Biochemist: The target is a STAS domain-containing protein from Shewanella, possibly just one domain of it, and the binder is a nanobody, numbered sequentially along its chain.

Target: MAVQVERKANFLILTFSDELNIFTVREHWEVLMALRGEPVSQLLVDVSAVTDLDTAGIQLLAWFCHQLPVEESRQFLGGDNPVVSRLVTLFSPEAPSLAAWLGNQETQ

Starting nanobody: QVQLVESGGGLVQPGGRLRLSCAASGFTSSSGIMQWYRQSPGTERELVAAILSSGTILDYGDSVKGRFTISRDNAKTTVYLEMNSLKPEDTATYYCSARVYARDYWGRGTQVTVSS

The predicted pose of the binder on its target:
Amino acid sequence: MAVQVERKANFLILTFSDELNIFTVREHWEVLMALRGEPVSQLLVDVSAVTDLDTAGIQLLAWFCHQLPVEESRQFLGGDNPVVSRLVTLFSPEAPSLAAWLGNQETQ
Amino acid sequence: QVQLVESGGGLVQPGGRLRLSCAASGFTSSSGIMQWYRQSPGTERELVAAILSSGTILDYGDSVKGRFTISRDNAKTTVYLEMNSLKPEDTATYYCSARVYARDYWGRGTQVTVSS
């Protein structure tokens, strides 16, 4: 299922469910490309329902965070999801959470 | 099973104060969004306030900024809405909402009436 987009008063919620991997990144990418443009005030990325994540999936997240300027805050739900946290730890032992890892990336 | 129970509603005079509580149960993750919405008859449901499990406040509705404060007690999975300087236009049914595992859950609501 492609990423679900919800607009609230001052924030945008992106919800990833099920597979976020090499087989699904194109569907997600097409939705995310439509969101490029004007900055958003606050962005919330929910990965709590992701059941399968690989390097293609995490690269998509990193790419999108770099593409969308966020004026106030970027927050993540589901960083403690074992599927997510295990992969993040593998890539960056010094940044043990998804939010910290994505926030610390210079080449994002 | 996720359950949300609101309490603290009632009748109050303009300029008054109320504190709403939402007791959440049936989930073990501290990751989530807890929200307050309100709805008056003949209107659409509107966001009042939203807070993350971390305590980070995501938003307040424009009509309540500076008057309402959302807070969260993660040890008891309870969310509060402190309402100050209440106005007749704040009269509504207030609903607690939680997003858990990418699903939204709703309470039954508590009535707040601001009238002389």

Where is the site?

Structural biologist: On the target's strands and neighbouring loops, where hydrophobic F11, I13, L44 and L77 lie among polar residues such as E6, T15, Q42, D46 and D80. Every structure and change in binding here is computed, not measured. Each design is compared with the parent sequence, meaning the best so far.

Biochemist: Is R99Y, in CDR3, affinity-enhancing, affinity-reducing or neutral?

Structural biologist: Affinity-reducing, by prediction. The binder's R99 forms a salt bridge with target E6 and a hydrogen bond to T15. Tyrosine lacks the positive charge, which may be why the variant cannot be placed reliably.

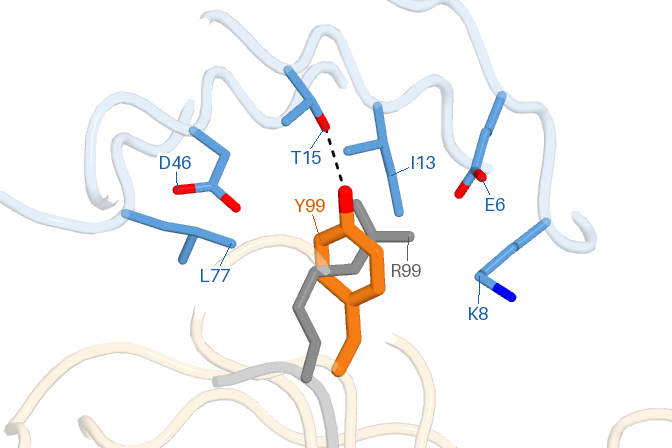
R99Y near target E6, T15 and D46, with the old side chain gray, the new one orange and target residues blue. Only one of the repeated predictions is pictured each time, with dashes for its possible hydrogen bonds; some don't hold up in repeat predictions, and the text doesn't count them.

Biochemist: Do S29D in CDR1 and A50L in CDR2 together raise binding?

Structural biologist: They don't; they are predicted to lower it. The binder's S29 has no stable contact, while A50 rests against target F11. Leucine might crowd that ring, but the variant's placement is uncertain and neither substitution is isolated.

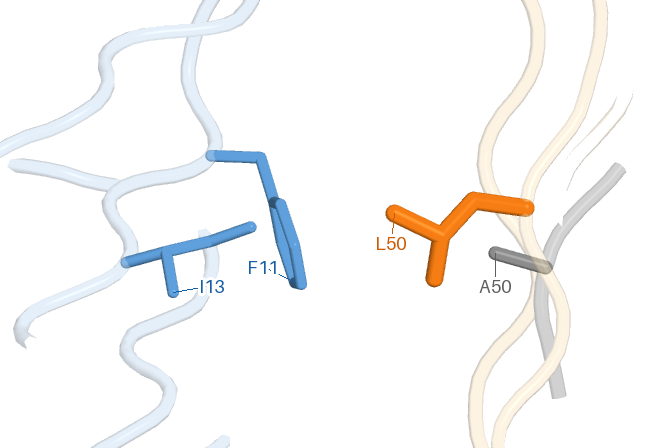
A50L beside target F11 and I13.

Biochemist: Is binding lower or higher after S31D in CDR1 with D104Y in CDR3?

Structural biologist: Much higher, as modelled, and this becomes the parent sequence. The binder's D104 sits close to target E6, acid against acid; tyrosine removes that repulsion, lies against E6 and hydrogen-bonds to it. At binder position 31, serine's hydrogen bond to target D80 gives way to contact with L77 and a bond to the G78 backbone, though aspartate puts a like charge near D80. This design alone cannot divide the credit.

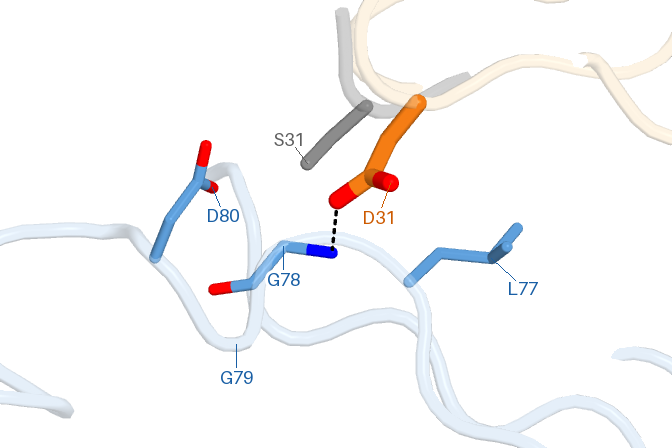
S31D with target L77, G78, G79 and D80.

Biochemist: Does the CDR1 variant I33L bind less or more avidly than that parent sequence?

Structural biologist: More avidly, the prediction says, so it is kept. Isoleucine nestles against target L44 and L77, whereas leucine only grazes them and I13. Elsewhere, binder L52 gains contact with target Q75, while binder L58 loses target L44 and binder R99 loses target I13. These contacts don't explain the gain.

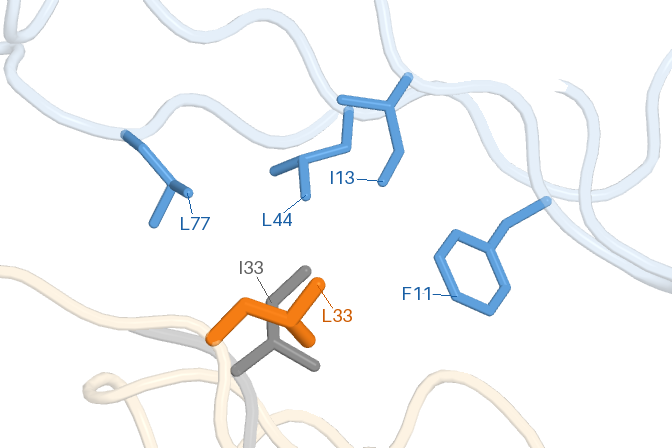
I33L among target F11, I13, L44 and L77.

Biochemist: How would you classify Y104Q?

Structural biologist: As affinity-reducing in the model. Glutamine keeps neither the tyrosine's hydrogen bond to target E6 nor its packing, and binder L52 slips off target L44. A flexible polar side chain seems a poor replacement for the ring.

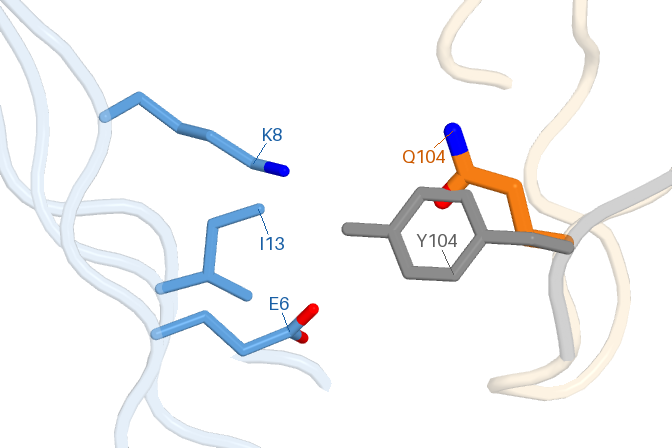
Y104Q near target E6, K8 and I13.

Biochemist: Does G32W, in CDR1, raise binding?

Structural biologist: It does, by prediction, and joins the parent sequence. Tryptophan, like glycine, only brushes target L77. However, binder S29 and the backbone of S30 now hydrogen-bond to target D80, so the benefit may be indirect, through the shape of the loop.

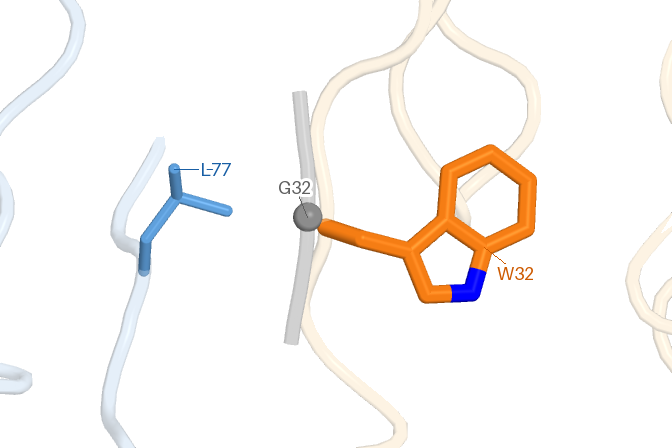
G32W beside target L77.

Biochemist: Is binding lower or higher after R99Q?

Structural biologist: Far lower, as computed, with no dependable binding position. In this parent sequence, R99 bridges to both E6 and D46 on the target and hydrogen-bonds to T15. Glutamine can form hydrogen bonds but is shorter and neutral, suggesting that charge and reach matter.

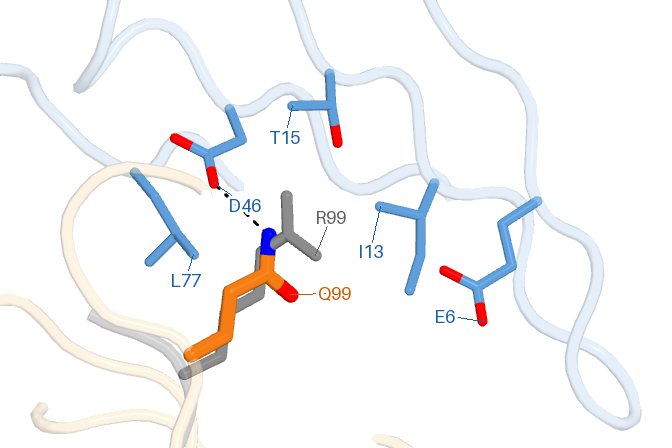
R99Q near target E6, T15 and D46.

Biochemist: With L52I and L58Y, both in CDR2, does the nanobody bind less or more avidly?

Structural biologist: Much less avidly, in the prediction. Binder position 52 keeps target Q75 but loses L44. The new tyrosine retains the leucine's contacts with target F11 and Q42 and adds Q75, yet binder I57 loses its backbone bond to target Q42, and binder D59 leaves target F11. New contacts with target K8, A9 and S48 apparently don't compensate. Either substitution could be responsible.

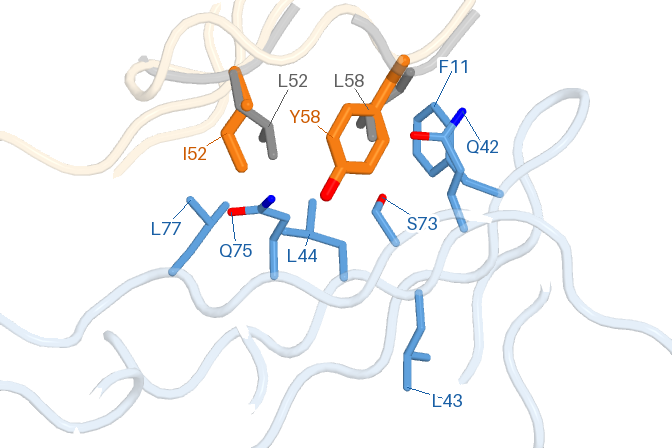
L52I and L58Y with target F11, Q42, L44 and Q75.

Biochemist: How would you classify A102K with Y104N, both in CDR3?

Structural biologist: As strongly affinity-reducing, by prediction, and the binder's placement becomes uncertain. Its A102 lies lightly against target T15, D46, S48 and A49, where lysine may not fit, and asparagine removes the ring that meets target E6. The two effects cannot be separated.

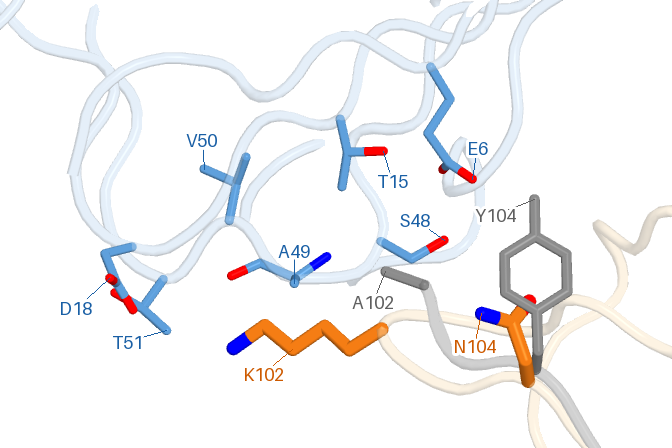
A102K and Y104N overlaid on the parent's pose, near target E6, T15, S48 and A49.

Biochemist: Do D31T and R99F together raise binding?

Structural biologist: They don't; modelled binding falls sharply, with no trustworthy arrangement. The binder's D31 contacts target L77 and bonds to the backbone of G78 and G79. Threonine might disturb that, but the earlier single substitutions make the loss of arginine's salt bridges the likelier cause.

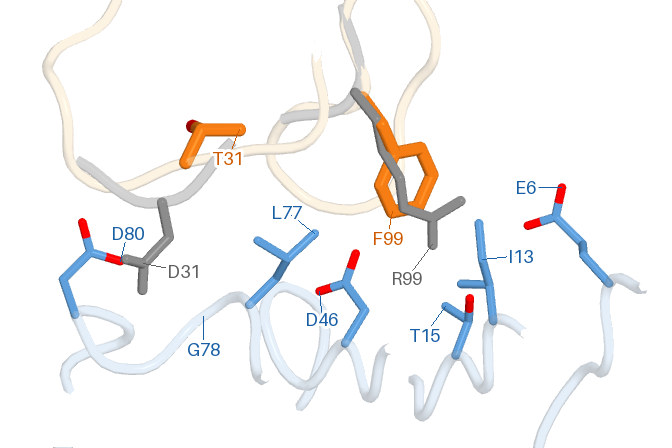
D31T and R99F overlaid on the parent's pose, near target E6, D46, L77 and G78.

Biochemist: Is binding lower or higher after L33I with L58I?

Structural biologist: Much lower, as predicted. Binder I33 again sits against target L44 and L77, but this reverses an earlier gain. Binder I58 keeps target F11 and loses both packing and the backbone bond at Q42. Binder I57 also lets go of target Q42, and binder A50 of target F11. Branching beside the backbone may unsettle CDR2, though both substitutions could contribute.

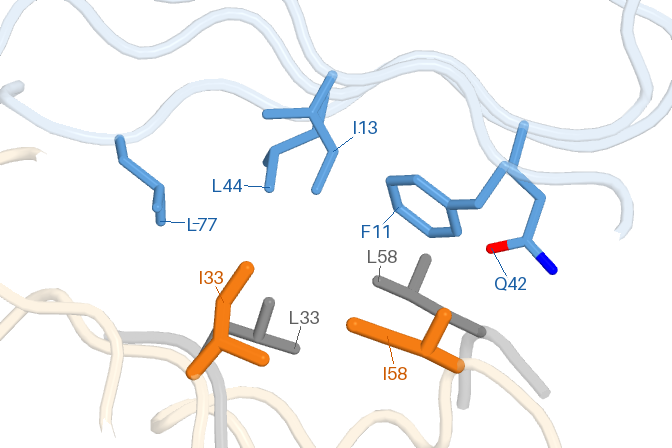
L33I and L58I with target F11, Q42, L44 and L77.

Biochemist: Does the Y104F variant bind less or more avidly?

Structural biologist: Far less avidly, by computation, and it cannot be positioned with confidence. Phenylalanine keeps the ring but lacks the hydroxyl that can bond to target E6. Taken with the glutamine result, this suggests the position needs a hydrogen-bond donor held out on a ring.

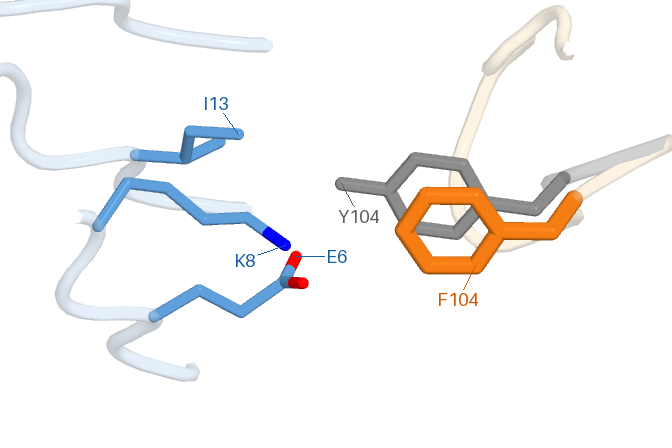
Y104F overlaid on the parent's pose, near target E6, K8 and I13.

Biochemist: Is L58M affinity-enhancing, affinity-reducing or neutral?

Structural biologist: Neutral in the model, so leucine stays. Methionine preserves the packing against target F11 and Q42 and the backbone bond to Q42, and also reaches Q75. A flexible hydrophobic side chain seems to serve equally well, and the extra contact brings no clear benefit.

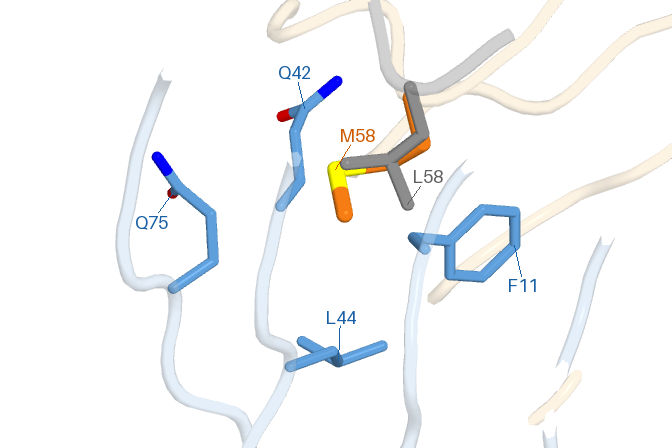
L58M with target F11, Q42, L44 and Q75.

Biochemist: Does the reversion D31S raise binding?

Structural biologist: It doesn't; predicted binding is flat, and aspartate stays. Serine keeps the bond to the target's G78 backbone and gives up L77 and G79, but also sheds the like charge near D80, perhaps an even trade. That points to D104Y as the main source of the earlier paired gain, although the parent sequence has since changed.

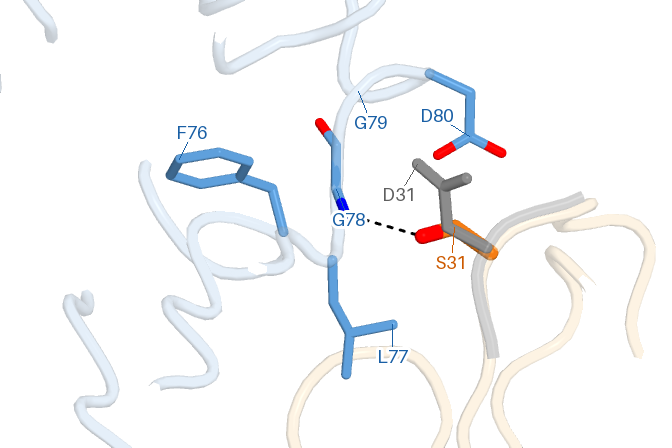
D31S with target L77, G78, G79 and D80.

Biochemist: Is binding lower or higher after Y101F, in CDR3?

Structural biologist: Lower, as modelled. The tyrosine only skims target S48, and phenylalanine skims S48 and A49. Such light contacts don't account for the loss.

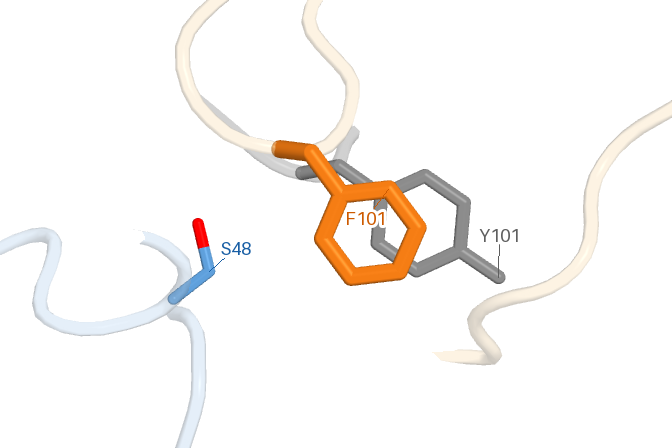
Y101F beside target S48.

Biochemist: With D59Q in CDR2 and R99P, does the nanobody bind less or more avidly?

Structural biologist: Much less avidly, by prediction, with no reliable placement. The binder's D59 lies against target N10 and F11. Proline removes arginine's bonds to target E6, D46 and T15 and constrains the backbone, which could be enough by itself, so the effect of D59Q remains unknown.

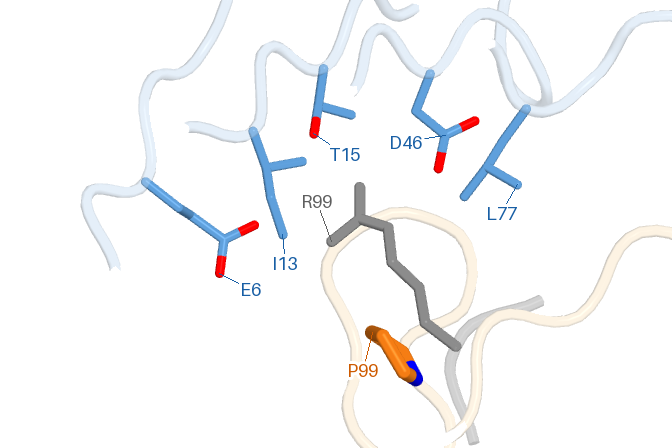
R99P overlaid on the parent's pose, near target E6, T15 and D46.

Biochemist: How would you classify L58N?

Structural biologist: As affinity-reducing, computationally. Asparagine keeps the backbone bond to target Q42 but loses the packing against F11 and Q42. Binder A50 also parts from target F11, and binder I57 from target Q42. Since methionine is tolerated, a hydrophobic side chain of suitable shape probably holds this stretch in place.

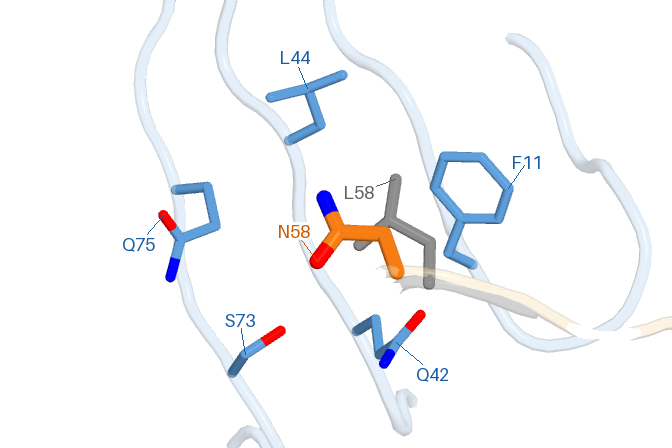
L58N with target F11, Q42, L44 and Q75.

Biochemist: Which design comes out best overall?

Structural biologist: The one carrying S31D, G32W, I33L and D104Y. It is predicted to bind far better than the starting nanobody, with moderate confidence in the modelled interface.

Its sequence: QVQLVESGGGLVQPGGRLRLSCAASGFTSSDWLMQWYRQSPGTERELVAAILSSGTILDYGDSVKGRFTISRDNAKTTVYLEMNSLKPEDTATYYCSARVYARYYWGRGTQVTVSS

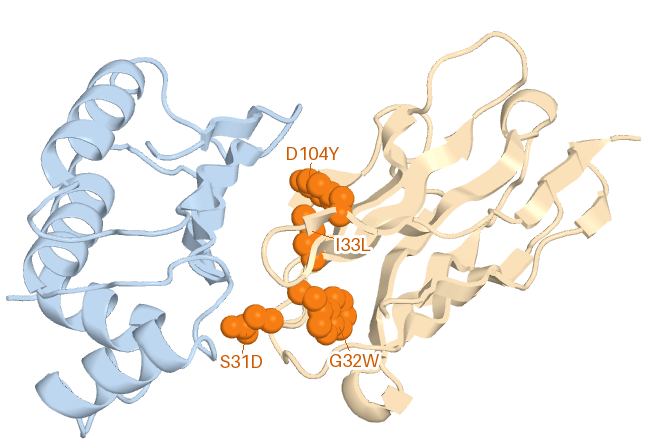
The whole final complex, with the target pale blue, the binder pale orange and side chains that differ from the start as orange spheres.

Biochemist: What does this target want from a binder?

Structural biologist: In CDR3, the predictions favor arginine at 99 to pair with target E6 and D46, and tyrosine at 104 to lie against E6 and hydrogen-bond to it. They also prefer tyrosine to phenylalanine at 101, for unclear reasons.

In CDR2, they favor leucine or methionine at 58 against target F11, with the backbone of binder residues 57 and 58 bonded to target Q42. Binder A50 and L52 complete that patch, though neither is varied alone. In CDR1, they favor tryptophan at 32 and leucine at 33, perhaps for loop shape, while 31 accepts aspartate or serine.

They argue against losing the charge at binder position 99, losing the ring or hydroxyl at 104, or putting a small polar side chain at 58, and probably against an acid facing target E6.